The target was a bacterial helix-turn-helix protein: MLISHIGDLIKKSPYKREYIQDYMGVSRNTLSSWCSGKHSPKMEDAHKLADLLEVSIDDLYTYKREE

The starting antibody Fv, numbered sequentially along each chain, was: VH: QVQLVQSGAEVKKPGASVKVSCKASGYTFTKYFIHWVRQAPGQGLEWMGRISPDTGITKYAPRLQDRVTMTRDTSTSTVYMELSSLRSEDTAVYYCARNDGFEGLDYWGQGTTVTVSS VL: DVVMTQSPLSLPVTLGQPASISCKSSQSLDEYFNYPPVHWFQQRPGQSPRRLIYKVSERASGVPDRFSGSGSGTDFTLKISRVEAEDVGVYYCMQAGPDPSTFGQGTRLEIK

Computed backbone of the complex, before any changes:
């Protein structure tokens, strides 16, 4: 199971969500779904977002083994 | 302690290329982006670009993007900046600097003087 | 590109007196940023730059408390409450918001 950290990372950054939406070329609903973990970005978008936030791509998600 | 140690001074002719190295130590190399900043003699600082040592993904200043290439070698904890088609106005001290997330460039290399002369 | 304009460019100061350096951005950083990603650097003669202030007002480790930063929108200020001889050098503001990152032209602080 993947746990999204995108919402928290965006919150720590100086960027408003509108800026990230424009930069990524995505809707508000798409960005919200990434933050909640309802949907995941494609790998290209994940790399682009990690680059913008200046984090490792591994920082966007934590894989949690199901018990 | 964090250190960024750069390669030595270079003298180049117009039209040549230069490749400057920046070796990192004292921290986890892949956790921090490396930025390159240059300073022409008697002038201010100019941001050139940045590289993720984790992925190798780069972003370049638009004025330089046709001539600059940044790479890294994780096995040696080293980043490289290569500037091609050198001109006399590229004479500068070139710095690598570690980016501490959104808290700016916290550690700087000692600088590498590149002189372009005919 | 966001242009960062510093004033003054040359700042002669008497030892023990305050100093103030202004940095203005060519566009407001409030429209797309929750907080201004504005940093200040000090470059002593013959040395590499060093981080002085980050995120407008946060003092970097090892920086004396006589240095302070403030500002918002387009206007940012670095202050030194009492200038000491070791403060001689060039001070740069930097914005790290919109690409490309840009520096001010620098302010040369000298003891008169």
């Amino acid at each position: 199971m993947l746990i999204s950290h995108i919402g928290d990372l965006i919150k720590k950054s100086p960027y408003k969500r509108e800026y990230i939406q424009d930069y990524m070329g995505v809707s508000r609903n798409t960005l919200s779904s990434w933050c909640s973990g309802k949907h995941s970005p494609k790998m290209e978008d994940a790399h682009k977002l990690a680059d913008l936030l200046e984090v490792s791509i591994d920082d966007l998600y934590t894989y949690k083994r199901e018990e | 302690q964090v250190q960024l140690v750069q390669s030595g001074a270079e003298v180049k002719k117009p039209g040549a290329s230069v490749k400057v190295s920046c070796k990192a130590s004292g921290y986890t190399f892949t956790k921090y982006f490396i930025h390159w900043v240059r300073q022409a003699p008697g002038q201010g600082l100019e941001w050139m670009g940045r590289i993720s040592p984790d992925t190798g993904i780069t972003k370049y200043a638009p004025r330089l993007q046709d001539r600059v290439t940044m790479t890294r070698d994780t096995s040696t904890s080293t980043v490289y900046m290569e500037l091609s088609s050198l001109r006399s106005e590229d004479t500068a001290v070139y710095y690598c600097a570690r980016n501490d997330g959104f808290e700016g460039l916290d550690y700087w290399g000692q600088g590498t003087t590149v002189t372009v002369s005919s | 590109d966001v242009v960062m304009t510093q004033s003054p460019l040359s700042l002669p100061v008497t030892l023990g007196q305050p100093a103030s350096i202004s940095c203005k951005s060519s566009q407001s950083l409030d429209e797309y940023f929750n907080y201004p990603p504005v940093h200040w650097f000090q470059q002593r003669p013959g040395q590499s730059p060093r981080r002085l202030i980050y995120k407008v007002s946060e003092r970097a480790s090892g920086v004396p408390d006589r240095f302070s930063g403030s500002g918002s929108g387009t206007d940012f200020t670095l202050k030194i409450s009492r200038v000491e001889a070791e403060d001689v050098g060039v001070y740069y503001c930097m914005q790290a918001g919109p690409d490309p990152s840009t520096f001010g032209q620098g302010t040369r602080l000298e003891i008169k």

All structures and binding outcomes here are predictions from modelled interfaces, not measurements.

## Variant 1: VL Tyr35Met

VL Tyr35, in CDR-L1, hydrogen-bonded to the backbone of target Lys12 and rested against Ser13 and Pro14. With Tyr35Met, the predicted association deteriorated, so the starting design remained the template, the best design so far. The variant could not be placed reliably on the target, suggesting that the ring and its hydroxyl helped seat the loop.

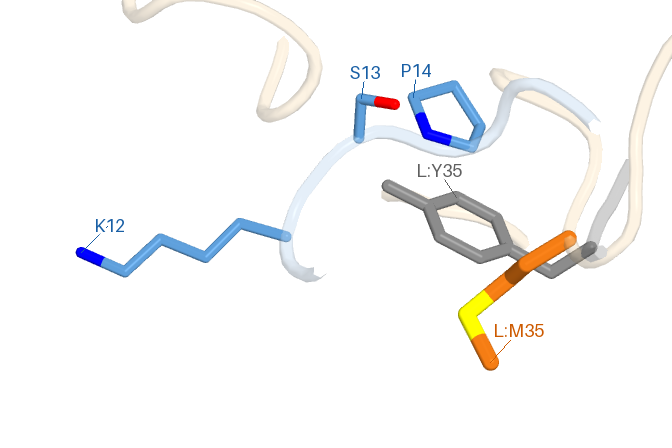
VL Tyr35Met, with the old side chain in gray, the new one in orange, and target Lys12, Ser13 and Pro14 in blue. Each close-up shows one of several predicted models, with close polar atoms joined by dashes; some don't hold up in repeat predictions, and the text doesn't count them.

## Variant 2: VL Tyr32Asp

VL Tyr32, in CDR-L1, made a backbone-to-backbone hydrogen bond with target Lys16 and touched Tyr19. Predicted binding after Tyr32Asp was about the same, and the template was kept. Aspartate preserved both contacts, and VL Glu31 gained a backbone hydrogen bond to target Lys16. The ring was probably dispensable.

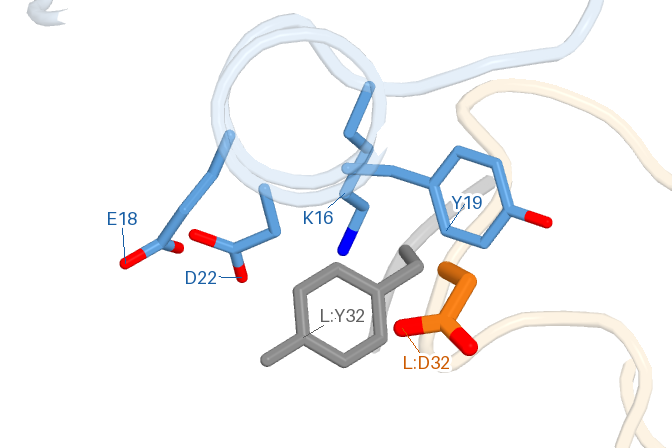
VL Tyr32Asp with target Lys16, Glu18, Tyr19 and Asp22.

## Variant 3: VH Gly101Gln

VH Gly101, in CDR-H3, had no steady contact with the target. The computed verdict on Gly101Gln was beneficial, and this variant became the template. Glutamine hydrogen-bonded to target Lys12 and lay against Val55, so its length and polar amide likely engaged a surface that glycine could not reach.

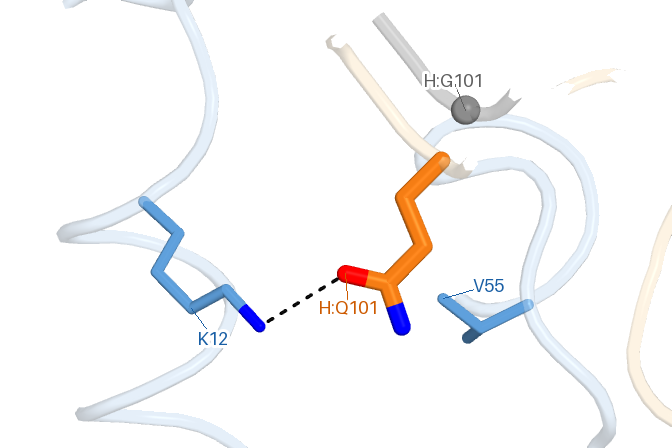
VH Gly101Gln with target Lys12 and Val55.

## Variant 4: VL Tyr32Leu/Phe33Ile/Asn34Asp

In CDR-L1, VL Tyr32 contacted target Lys16 and Tyr19, and VL Phe33 covered target Pro14 and Tyr15. VL Asn34 hydrogen-bonded to the target backbone at Pro14 and Tyr15 and touched Lys16. Together, the changes were predicted to be strongly destabilizing for binding and were dropped. No reliable bound structure emerged. Aspartate cannot donate a side-chain hydrogen bond as asparagine can, which may have mattered, but no change was tested alone.

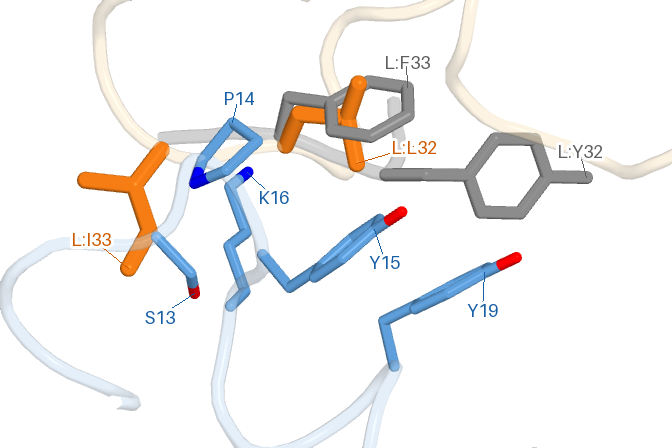
VL Tyr32Leu/Phe33Ile with target Ser13, Pro14, Tyr15, Lys16 and Tyr19.

## Variant 5: VH Asp106Ala

VH Asp106, in CDR-H3, made no lasting target contact. With Asp106Ala, predicted binding went up sharply, and the change joined the template. Alanine made no steady contact either, although VH Gln101 gained a hydrogen bond to target Asp59. The contacts did not fully explain so large a gain. Removing the charge may have repositioned the loop or eased repulsion from the target's acidic patch.

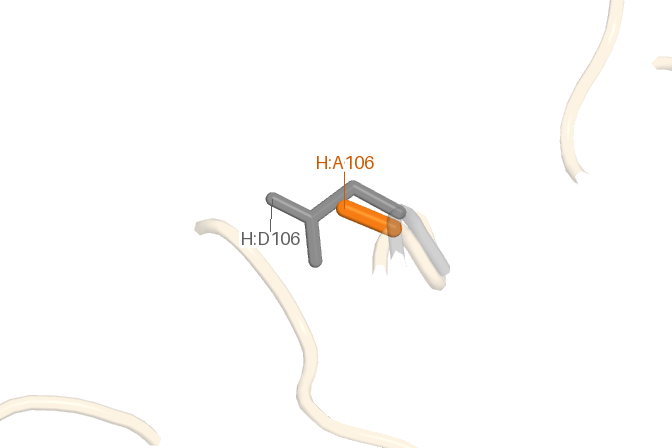
VH Asp106Ala, with no target residue near enough to be drawn.

## Variant 6: VH Arg50Lys

VH Arg50, in CDR-H2, formed salt bridges with target Asp51 and Glu54 and hydrogen-bonded to the Asp51 backbone. The complex bearing Arg50Lys was predicted to be far looser than with the template, so arginine stayed. Lysine engaged only target Glu54, while VH Phe33 lost target Val55 and VH Gln101 lost target Asp59. Arginine's broad guanidinium group probably offered reach and hydrogen bonding that charge alone could not replace.

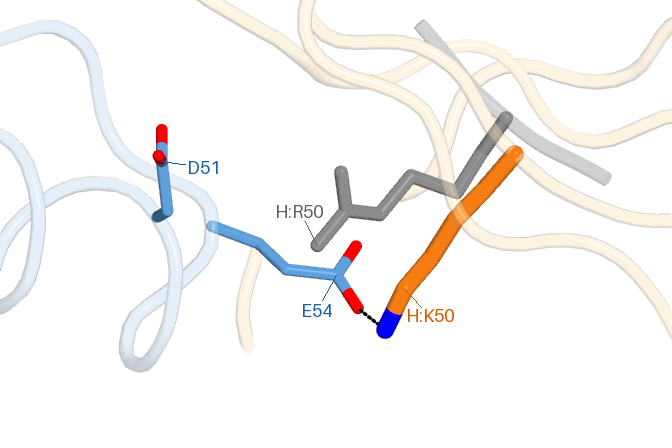
VH Arg50Lys with target Asp51 and Glu54.

## Variant 7: VH His35Arg

VH His35, in CDR-H1, hydrogen-bonded to target Glu54. With His35Arg, the modelled association weakened, and the template stood. Arginine formed a salt bridge with the same glutamate, so the contacts did not explain the loss. A larger cation may have fitted poorly near VH Arg50.

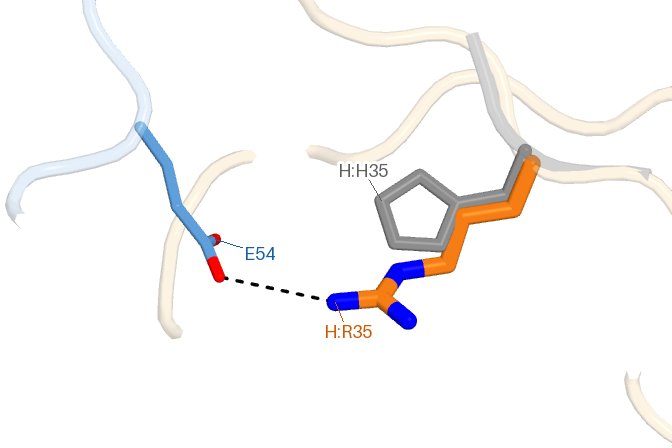
VH His35Arg with target Glu54.

## Variant 8: VH Ile57Tyr

VH Ile57, in CDR-H2, only grazed target Asp51. Expected binding after Ile57Tyr was essentially unchanged, and isoleucine was retained. Tyrosine pressed against target Asp51, while VH Arg50 lost its salt bridge there and gained packing with target Glu54. These effects may have cancelled.

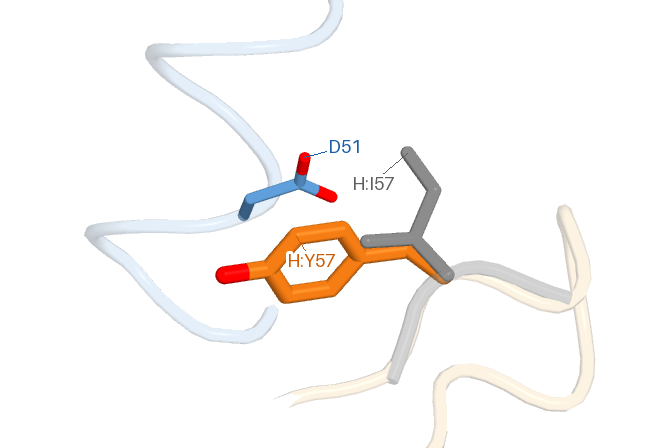
VH Ile57Tyr with target Asp51.

## Variant 9: VH Asp100Glu/VL Phe33Leu/VL Pro100Tyr

VL Phe33 lay against target Pro14 and Tyr15, whereas VH Asp100 (CDR-H3) and VL Pro100 (CDR-L3) had no steady target contacts. The combination was predicted to be beneficial, and all three changes entered the template.

Leucine kept phenylalanine's contacts, and the other two positions still had no steady ones. Elsewhere, VH Lys31 gained a hydrogen bond to target Ser56, VH Thr55 met target Ile57, and VH Phe33 traded target Val55 for Asp51. Target Glu54 lost its hydrogen bond with VH His35 and its salt bridge with VH Arg50. The VH domain may have settled differently, but no single change could be credited.

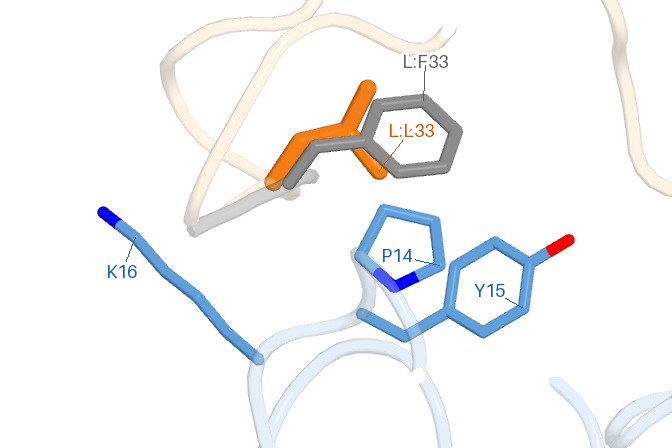
VL Phe33Leu with target Pro14, Tyr15 and Lys16.

## Variant 10: VH Ile57His/VH Phe102Tyr/VL Tyr35Trp

VH Ile57 now touched target His47 and Asp51. VH Phe102, in CDR-H3, sat among target Ser13, Pro14, Tyr15, Leu53 and Glu54, its backbone hydrogen-bonding to the last. VL Tyr35 still contacted target Lys12 through Pro14. The computed verdict was destabilizing for binding, and the set was discarded.

Histidine kept only target His47. Tyrosine gained target Lys12 and a hydrogen bond to the Leu53 backbone, but lost Tyr15 and the Glu54 hydrogen bond. Tryptophan bonded to the target backbone at Ser13 instead of Lys12. The larger aromatics may have crowded this patch, though their effects were not separated from histidine's.

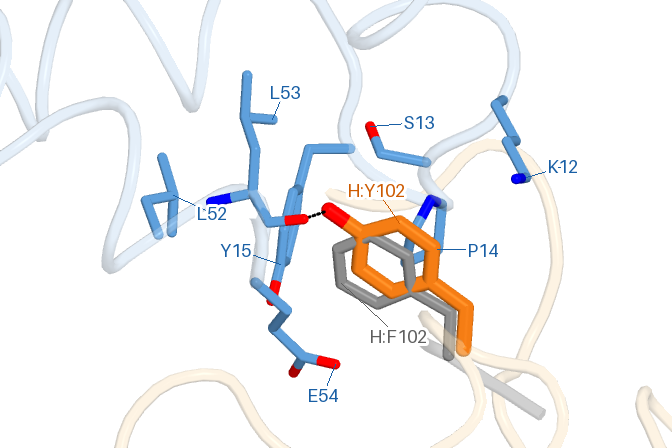
VH Phe102Tyr with target Lys12 through Tyr15 and Leu52 through Glu54.

## Variant 11: VL Asn34Phe

In this template, VL Asn34 made just a backbone-to-backbone hydrogen bond with target Pro14. With Asn34Phe, predicted binding stayed put, as did the template. Phenylalanine kept that bond and added packing against target Pro14, Tyr15 and Lys16, which apparently brought little net benefit.

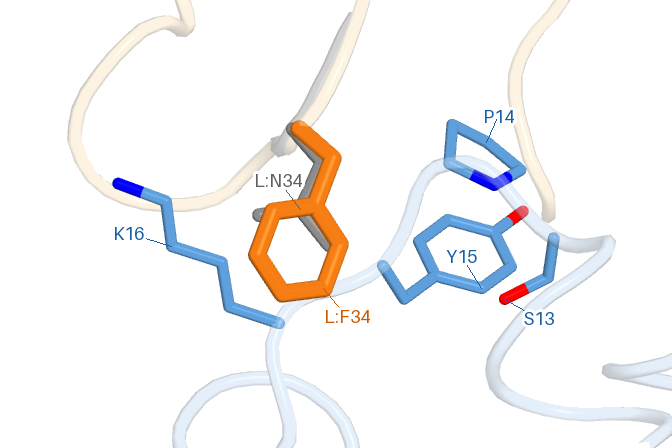
VL Asn34Phe with target Ser13 through Lys16.

## Variant 12: VL Asn34Gln

VL Asn34, with its backbone bond to target Pro14, was next lengthened to glutamine. The modelled complex was about as tight as with the template, and asparagine stayed. Glutamine kept the bond, touched target Pro14 through Lys16, and hydrogen-bonded to the target backbone at Ile10, Ser13 and Tyr15. VL Asp30 lost its bond to target Lys16. That loss, and the cost of stripping water from an amide, may have offset the gains.

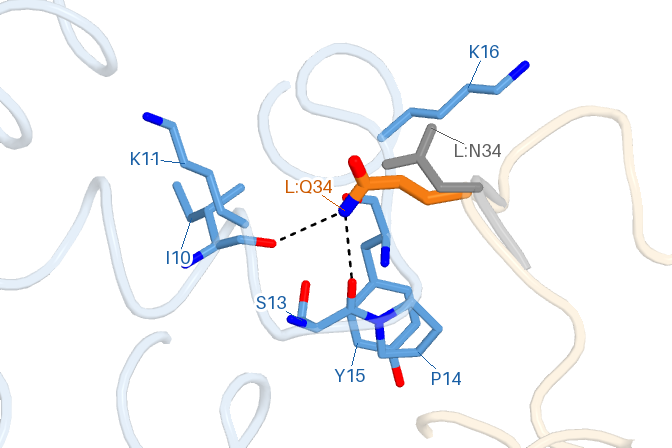
VL Asn34Gln with target Ile10, Lys11 and Ser13 through Lys16.

## Variant 13: VH Gln101Leu

VH Gln101 hydrogen-bonded to target Lys12 and leaned on Glu54. With Gln101Leu, the predicted association deteriorated, so glutamine was kept. Leucine merely brushed target Leu53 and Val55. VH Phe102 lost target Tyr15 and its Glu54 hydrogen bond, and VH Lys31 lost its bond to target Ser56, although VH Phe33, His35 and Arg50 regained earlier contacts. Since glutamine outperformed both glycine and leucine, its polar tip likely mattered more than bulk.

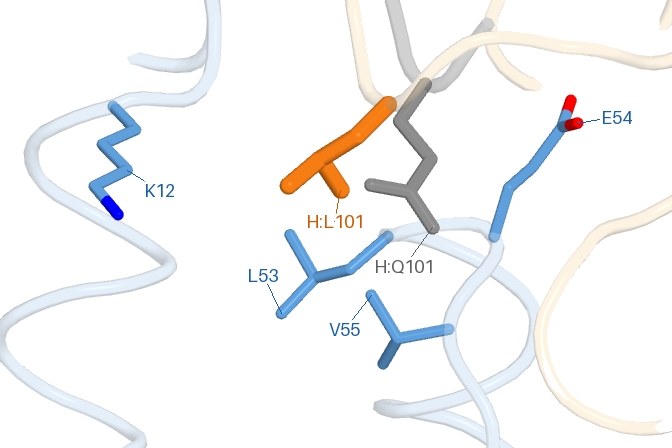
VH Gln101Leu with target Lys12, Leu53, Glu54 and Val55.

## Variant 14: VL Tyr32Thr

VL Tyr32 still bonded to the backbone of target Lys16 and touched Tyr19. Computed binding after Tyr32Thr was roughly unchanged, and the template was retained. Threonine only skimmed both residues. VL Asp30 lost its bond to target Lys16, while VL Asn34 gained one to the backbone of target Tyr15, perhaps compensating.

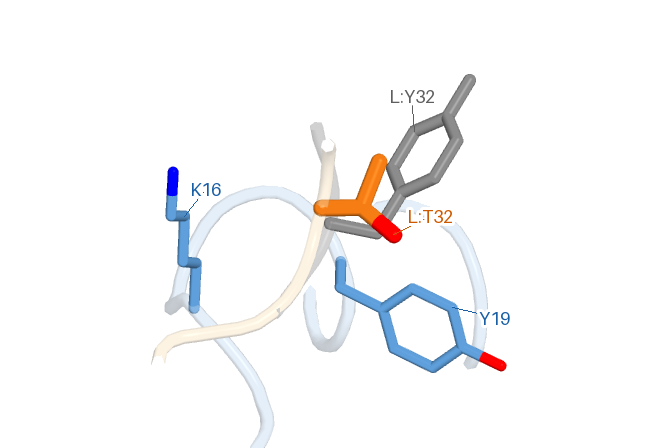
VL Tyr32Thr with target Lys16 and Tyr19.

## Variant 15: VH Ile57Arg/VL Leu33Tyr/VL Asn34Gly

VH Ile57 touched target His47 and Asp51, VL Leu33 covered target Pro14 and Tyr15, and VL Asn34 bonded to the backbone of target Pro14. The predicted verdict was detrimental, and none of the changes was adopted. Arginine formed a salt bridge with target Asp51 but left His47, and VH Lys31 lost its bond to target Ser56. Both VL positions kept their contacts. Glycine may have loosened CDR-L1, but the cause was not isolated.

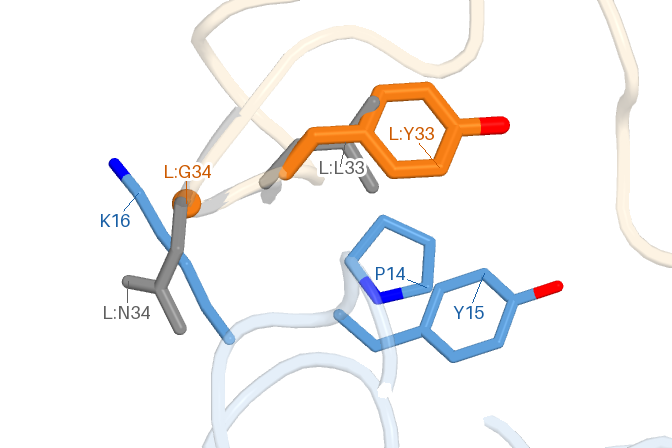
VL Leu33Tyr/Asn34Gly with target Pro14, Tyr15 and Lys16.

## Final design

The best design was variant 9, carrying VH Asp100Glu/Gly101Gln/Asp106Ala and VL Phe33Leu/Pro100Tyr. It had a confidently modelled interface and was predicted to bind far better than the start.

Its sequence was: VH: QVQLVQSGAEVKKPGASVKVSCKASGYTFTKYFIHWVRQAPGQGLEWMGRISPDTGITKYAPRLQDRVTMTRDTSTSTVYMELSSLRSEDTAVYYCARNEQFEGLAYWGQGTTVTVSS VL: DVVMTQSPLSLPVTLGQPASISCKSSQSLDEYLNYPPVHWFQQRPGQSPRRLIYKVSERASGVPDRFSGSGSGTDFTLKISRVEAEDVGVYYCMQAGPDYSTFGQGTRLEIK

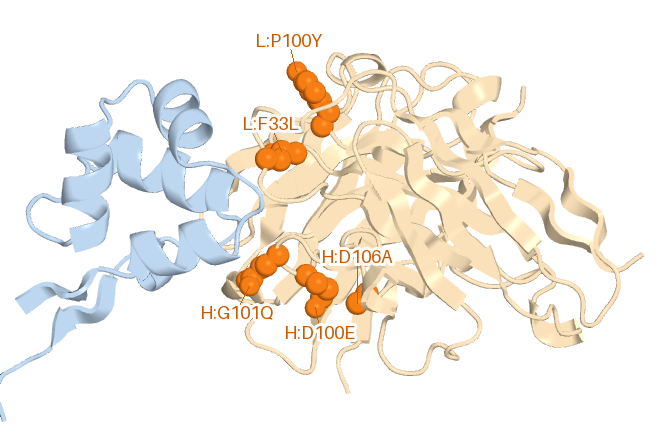
The final complex, with the target in pale blue, the binder in pale orange, and side chains that differ from the start as orange spheres.

## What the target wanted

Along target Asp51 to Asp59, the predictions favored arginine at VH 50 and histidine over arginine at VH 35. VH Lys31, Phe33, Asp54 and Asn99 also contacted this stretch but were never varied. In CDR-H3, the predictions favored a long polar glutamine at VH 101, reaching target Lys12, and neutral alanine over aspartate at VH 106.

Around target Pro14, the favored design used hydrophobic and aromatic side chains: VH Phe102, VL Leu33 and VL Tyr35. VL 32 and 34 supplied backbone hydrogen bonds and tolerated each single change tried, without predicted gain.

The predictions argued against lysine at VH 50, leucine at VH 101 and methionine at VL 35, and against both variants that changed adjacent CDR-L1 residues together. An added salt bridge or extra packing was not, by itself, a sign of better predicted binding.